Biochemist: What surface does this antibody Fv cover on its target, a DUF1292 domain-containing protein from Pedobacter?

The target sequence is: MADLKTEFSVEFEGETIPVIITEVENDDDSIFIVDIPGQENFEIFLSEDDMWVTNDEVTADEDLIFLIGDKFESLQP

The starting binder is: VH: QVQLVQSGAEVKKPGASVKVSCKAFGYTFTDYAIHWVRQAPGQGLEWVGWILIDSGKANYAQKFQGRVTMTRDTSISTAYMELSRLRSDDTAVYYCARYDFKYRRTDIWGQGTMVTVSS VL: DIQMTQSPSSVSASVGDRVTIACRASESIRNALNWYQQRPGKAPQLLIYAADNLESGVPSRFSGSGSGTDFTLTINSLQPEDFATYYCQQLKKYPRTFGGGTKLEIK

Co-folded model of the target and the binder:
Amino acid sequence: MADLKTEFSVEFEGETIPVIITEVENDDDSIFIVDIPGQENFEIFLSEDDMWVTNDEVTADEDLIFLIGDKFESLQP
Amino acid sequence: QVQLVQSGAEVKKPGASVKVSCKAFGYTFTDYAIHWVRQAPGQGLEWVGWILIDSGKANYAQKFQGRVTMTRDTSISTAYMELSRLRSDDTAVYYCARYDFKYRRTDIWGQGTMVTVSS
Amino acid sequence: DIQMTQSPSSVSASVGDRVTIACRASESIRNALNWYQQRPGKAPQLLIYAADNLESGVPSRFSGSGSGTDFTLTINSLQPEDFATYYCQQLKKYPRTFGGGTKLEIK
């Protein structure tokens, strides 16, 4: 299965943060991997409350994860 | 003249719902979020949640999850917070505030809406 | 939830005094901390954002410092209009918890 990459940026704390989301498809599921500067890549997913969240240990603020997920959704067909 | 103007005071019985409105003036409403904070009489500030106006996505404090709904109507630049199954300890002043998520500044506050829950 | 502990809960001071208010987070919040002033019967007003940035229109006698878990708000040369309650708020994680407040009273 080919990985799908979505590239964009978000404005956060007065900075423009480049974001790459890689959708890694397997059998019946997709995994969304986030690549941002200063952070090891981490997985995000939609919770039952329609919130983009992570179970990974990250230094990114939860506002930033929210904004990344919101922008990513706006870019989907 | 950037400002937020909230709906008037409400008196409710336990078990009812309340919907507070927050009308924005003097700025591009969809460029910001609206932040909701409450303050019980004589007490400190408590964060309820926020709504991103453009997308309509909201995030609620866990203690309100299932009882609070934040919405907006962009055609009239108005945000709403609805709190259901009211209890006496929901008696508080409810504030809306403009939230600039890019700098994380809560820079403009509404005047507050007193919600009193009593029998 | 990240707990925010403010100290002192109240302080009595005189006009012209220097006052320091502390706020401690239960885990690192980097610089994601705002300070607010609330005068009796009024909505809160933003004083400081991102730990040490003075909001436009706020007098320069107010300053903020700190990062990680330990933060301070300092008021140099206290004025009569500064007698109010002060709150810190963390913005690192949801819910965006406030400190318990510090009431600044005239001595």

Structural biologist: A very acidic one. The structures and binding changes here are all computed predictions, not observations. The Fv covers a helical stretch from E62 to S74, including hydrophobic F66 and L67, along with neighbouring D61, the turn from E11 to E15, and a patch around D50 and M51. Binder residues carry VH or VL, and bare names belong to the target. Numbering runs sequentially along each chain.

Biochemist: VH F101 rests against L67, and VL K93 against E62. Would VH F101Y with VL K93R strengthen the grip?

Structural biologist: No, the predicted grip is far weaker. No reliable pose emerges, so contacts cannot explain it, and neither change can be singled out.

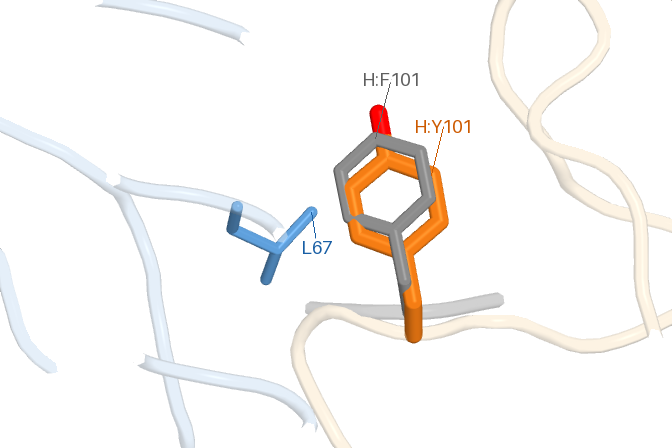
VH F101Y is shown near L67, with the old side chain gray, the new one orange and the target blue. Each close-up shows one of several predicted models, with close polar atoms joined by dashes; the text follows the consensus of the predictions, so the two can differ.

Biochemist: VH K57 hydrogen-bonds to the D50 backbone, touches F66 and pairs with E73. VL Y94 contacts and hydrogen-bonds to E62 and D63. Does VH K57R with VL Y94F help or harm?

Structural biologist: It harms predicted binding. The arginine adds salt bridges to D50 and D70. VL F94 meets M51 and keeps its backbone bond to E62, but has no hydroxyl for D63. Their separate effects are unclear.

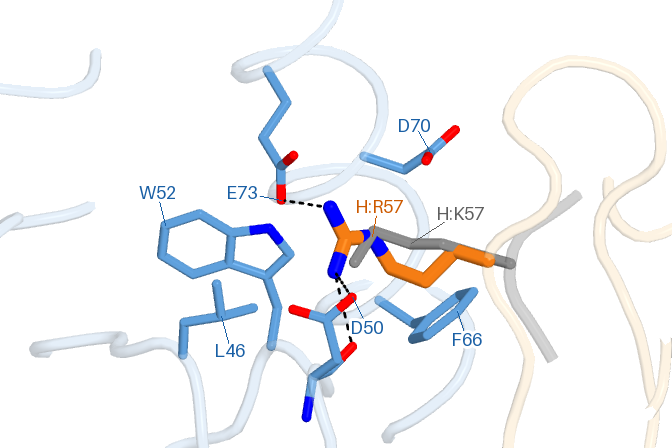
VH K57R is shown with D50, F66, D70 and E73.

Biochemist: VH K102, in CDR-H3, touches E11 and bonds backbone to backbone with E13 and G14. Does VH K102Y weaken or strengthen the grip?

Structural biologist: It strengthens the modelled grip, and this mutant becomes the running best. Tyrosine keeps those contacts and adds packing and a hydrogen bond at G14. That closer fit to the turn may explain the gain here, although VH S55 loses its bond to D70.

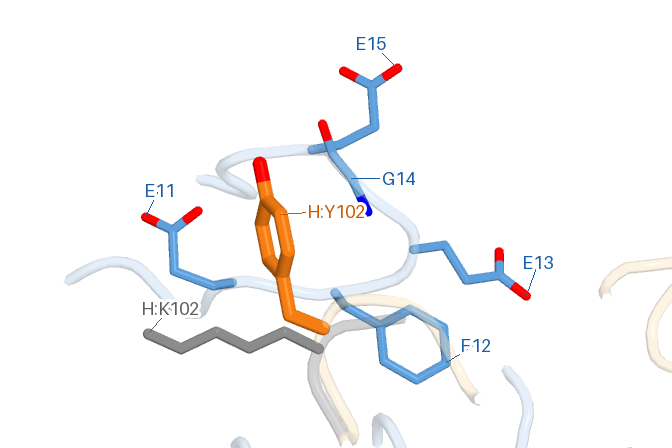
VH K102Y is shown beside E11 through E15.

Biochemist: Take VH K57, by D50, F66 and E73, and VL K93, against E62. Does VH K57R with VL K93H improve affinity?

Structural biologist: No, predicted affinity drops sharply. Arginine again bridges to D50, D70 and E73, and histidine adds a hydrogen bond to E62. Those added contacts do not account for a loss.

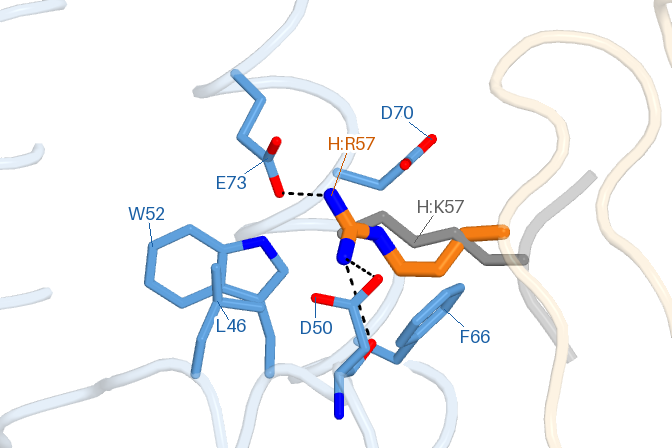
VH K57R is shown among L46, D50, F66, D70 and E73.

Biochemist: Is the binder improved by VL K93H alone, at that CDR-L3 contact with E62?

Structural biologist: It appears not; computed binding is far worse, so this change suffices to do the damage. Histidine touches and hydrogen-bonds to E62, while VL K92 loses its packing against D61. Histidine is mostly neutral, so a plausible cause is the loss of positive charge beside these acids.

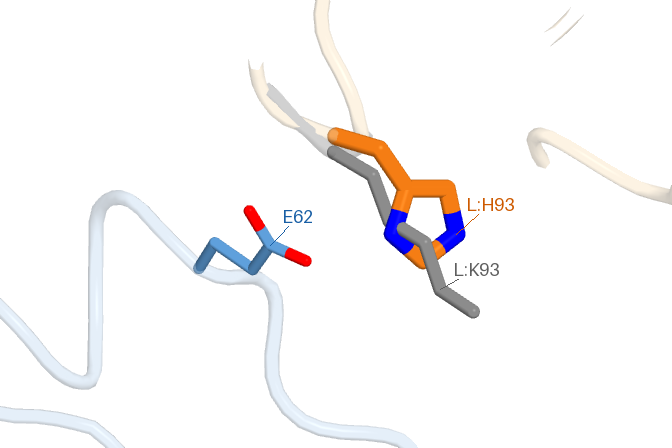
VL K93H is shown with E62.

Biochemist: VH R104 lies against F12, E13 and D61, and forms salt bridges with E13, D61 and D63. What's the binding outcome of VH R104Y?

Structural biologist: A large predicted reduction, with no dependable pose. Presumably a neutral ring cannot replace a positive group that sits among clustered carboxylates.

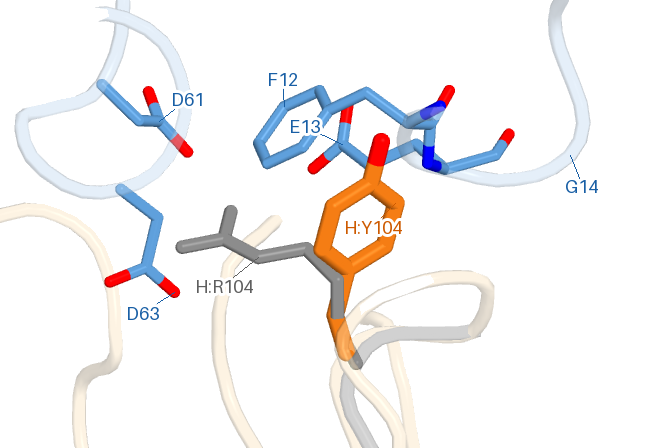
VH R104Y is overlaid on the earlier design's pose, near F12, E13, D61 and D63.

Biochemist: In CDR-H2, VH D54 has no steady contact, while VH K57 meets D50, F66 and E73. Would VH D54Y with VH K57R strengthen the grip?

Structural biologist: No, it is predicted to weaken it. The tyrosine only grazes D70 and S74, the arginine bridges to D50, D70 and E73, and VL K92 loses a hydrogen bond to the T59 backbone. The contacts offer no clear cause.

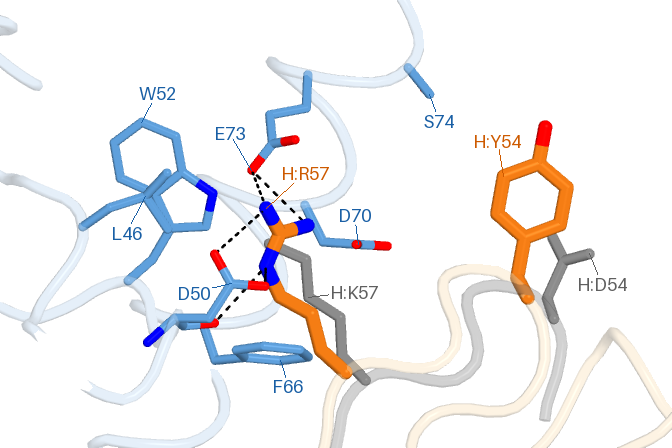
VH K57R and VH D54Y are shown with D50, F66, D70, E73 and S74.

Biochemist: Does VH K57R alone, at that same D50, F66 and E73 site, help or harm?

Structural biologist: Neither, really, in the prediction, so the running best keeps lysine. Arginine retains the contacts and adds bridges to D50 and D70. Perhaps lysine already supplies the charge that matters in this setting.

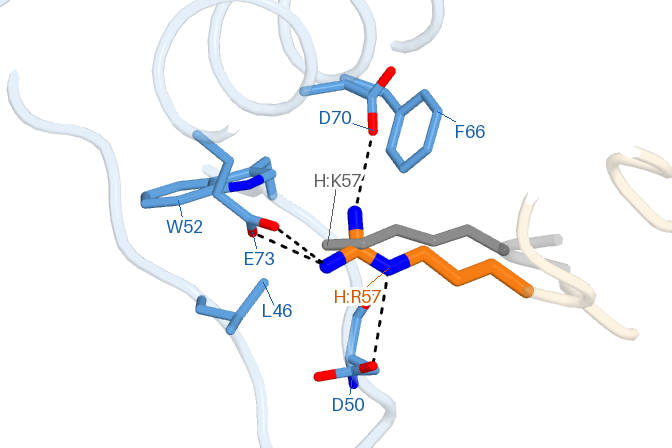
VH K57R is shown near D50, W52, F66, D70 and E73.

Biochemist: Back at VH R104, with its bridges to E13, D61 and D63, does VH R104N weaken or strengthen the grip?

Structural biologist: It greatly weakens the expected grip, and the binder's placement becomes uncertain. Asparagine is polar but short and uncharged, which suggests that this site needs reach and charge as well as hydrogen bonding.

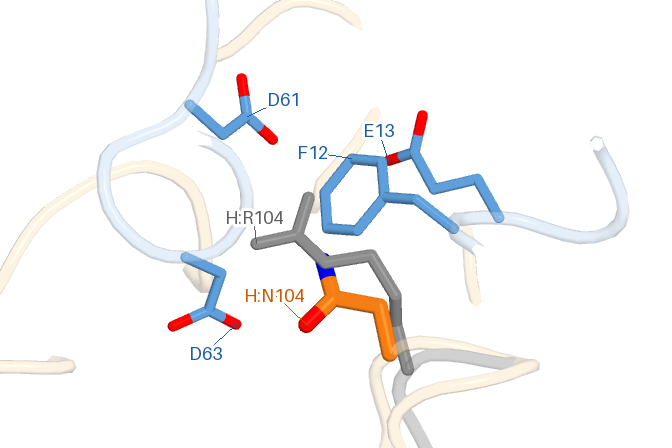
VH R104N is overlaid on the earlier design's pose, beside F12, E13, D61 and D63.

Biochemist: VH D54 still lacks a steady partner, and VL Y94 contacts E62 and D63. Does VH D54Y with VL Y94V improve affinity?

Structural biologist: Yes, predicted affinity improves, and both changes join the running best. VH Y54 settles against S74, while VL V94 keeps the backbone bond to E62 and gives up D63. VH S55 gains hydrogen bonds to D70 and VH K57 a bridge to D50, though some packing on F66 and F12 goes. The smaller valine may let CDR-H2 sit differently along the helix, but neither change earns the credit alone.

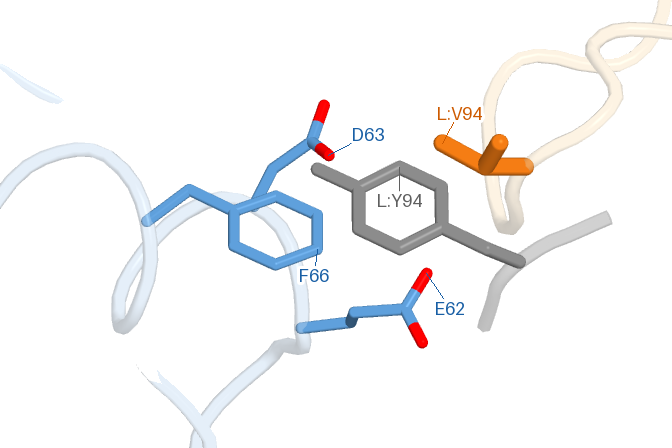
VL Y94V is shown with E62, D63 and F66.

Biochemist: VH Y102 lies against E11 and G14 and bonds to the turn's backbone. Is the binder improved by the reversal, VH Y102K?

Structural biologist: It appears not; computed binding hardly moves, and tyrosine stays. Lysine loses the extra G14 contacts but keeps E11 and the backbone bonds to E13 and G14. Tyrosine's earlier advantage seems to depend on the rest of the interface.

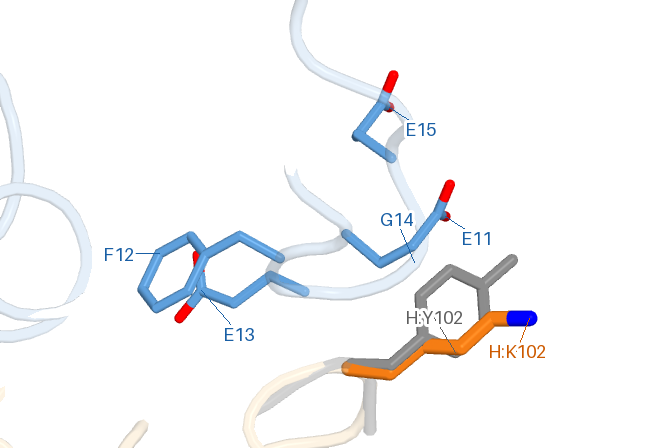
VH Y102K is shown beside E11 through E15.

Biochemist: VL R30, in CDR-L1, forms salt bridges with E13 and D61. What's the binding outcome of VL R30K?

Structural biologist: No meaningful predicted shift, so arginine stays. Lysine makes no lasting contact, while VH Y102 picks up E15. The lost bridges may be dispensable because VH R104 engages the same acids.

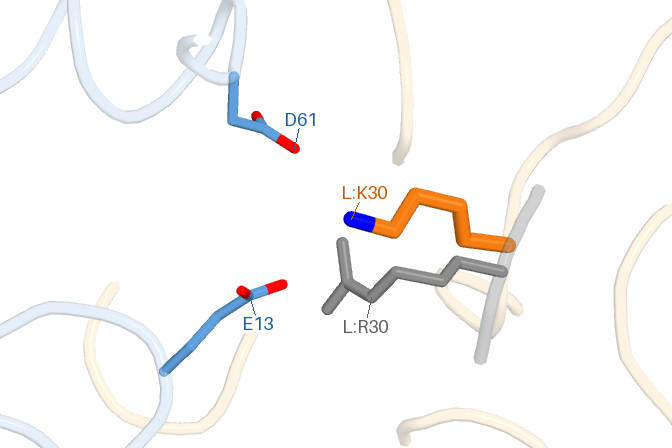
VL R30K is shown with E13 and D61.

Biochemist: VH Y54 rests on S74. Would VH Y54F strengthen the grip?

Structural biologist: No, modelled binding stays roughly where it is, and tyrosine is retained. Phenylalanine also rests on S74, suggesting that the hydroxyl contributes little.

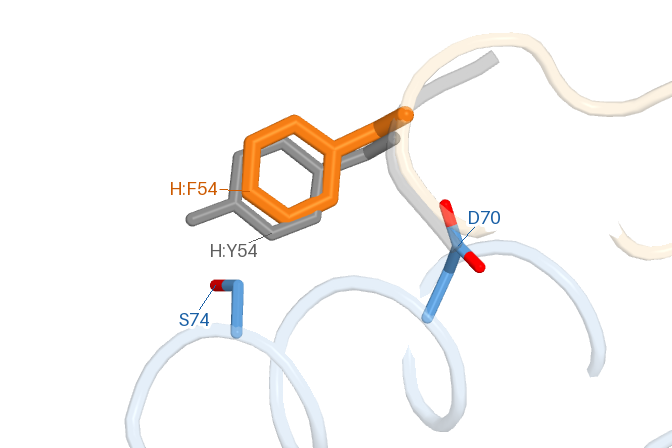
VH Y54F is shown with D70 and S74.

Biochemist: In this running best, VH R104 presses against E13 and D63 and bridges to both, plus D61. Does VH R104Y help or harm here?

Structural biologist: It harms predicted binding severely, again leaving no trustworthy pose. The acidic cluster apparently still needs its positive partner, despite the gains elsewhere.

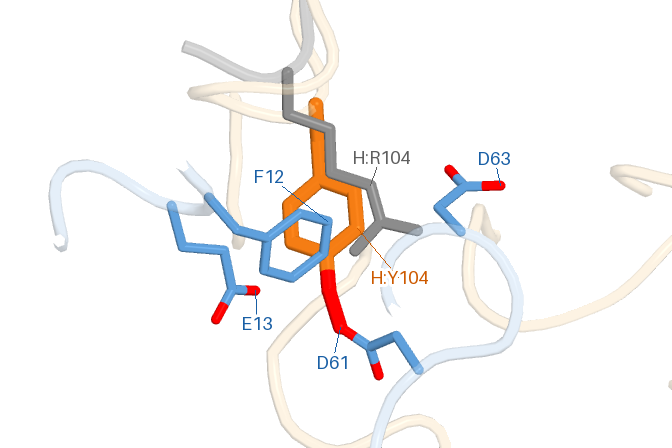
VH R104Y is shown with F12, E13, D61 and D63.

Biochemist: VH K57 now touches L46, D50 and E73, with salt bridges to both acids. Does VH K57R weaken or strengthen this grip?

Structural biologist: It strengthens the predicted grip and enters the running best. Arginine touches L46 and bridges to the same acids, so the contacts do not explain the gain. The same change is neutral before VH D54Y and VL Y94V arrive, so its value seems to depend on that background.

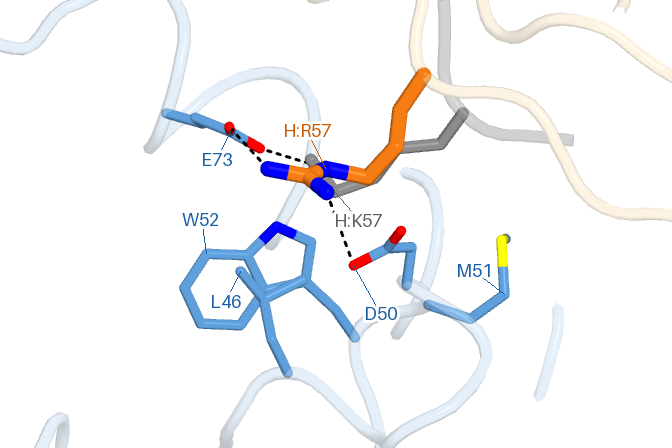
VH K57R is shown with L46, D50, M51, W52 and E73.

Biochemist: VH R57 holds L46, D50 and E73, and VH Y102 holds E11, E13 and G14. Does VH R57K with VH Y102D improve affinity?

Structural biologist: No, computed affinity falls steeply. Lysine keeps the salt bridges. Aspartate keeps the backbone bonds but loses packing on E11 and G14, and VH R104 loses packing on E13 and D63. Repulsion from the acidic turn is plausible, though this mutant also undoes a favorable change.

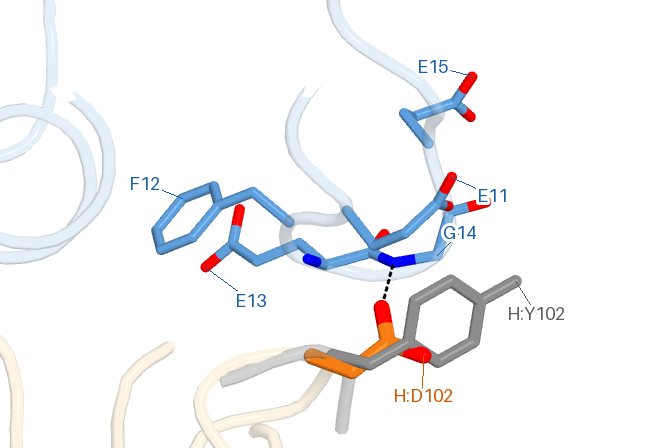
VH Y102D is shown beside E11 through E15.

Biochemist: Which design comes out best overall?

Structural biologist: The one carrying VH D54Y, VH K57R, VH K102Y and VL Y94V. It is predicted to bind far better than the start, with a confidently modelled interface.

Its sequence is: VH: QVQLVQSGAEVKKPGASVKVSCKAFGYTFTDYAIHWVRQAPGQGLEWVGWILIYSGRANYAQKFQGRVTMTRDTSISTAYMELSRLRSDDTAVYYCARYDFYYRRTDIWGQGTMVTVSS VL: DIQMTQSPSSVSASVGDRVTIACRASESIRNALNWYQQRPGKAPQLLIYAADNLESGVPSRFSGSGSGTDFTLTINSLQPEDFATYYCQQLKKVPRTFGGGTKLEIK

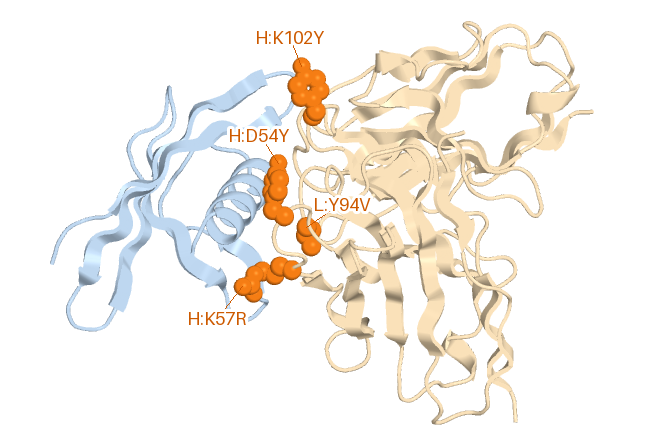
The whole final complex is shown with the target pale blue, the binder pale orange and side chains that differ from the start as orange spheres.

Biochemist: So what does this target want from a binder?

Structural biologist: The predictions favor positive charge in particular places. Above all, that means arginine at VH 104, among E13, D61 and D63. They also favor keeping lysine at VL 93 and, in the final background, arginine at VH 57 between D50 and E73. VL 30 accepts lysine or arginine.

They favor an aromatic ring at VH 54 against S74, either tyrosine or phenylalanine, together with valine at VL 94, whose backbone holds E62. VH 102 binds the turn through its backbone and takes tyrosine or, in the later background, lysine. VH W50 and VH F101 cover hydrophobic M51, F66, F12 and L67, while VH S55 bonds to D70, VH Y99 and VL R96 to D63, and VL K92 to D61, though no mutant isolates their worth.

The predictions argue against tyrosine or asparagine at VH 104 and histidine at VL 93. Aspartate at VH 102, VH F101Y, VL K93R and VL Y94F are suspect, but only from paired changes. Even on so acidic a surface, extra salt bridges do not guarantee better predicted binding, and each change needs judging alongside the others present.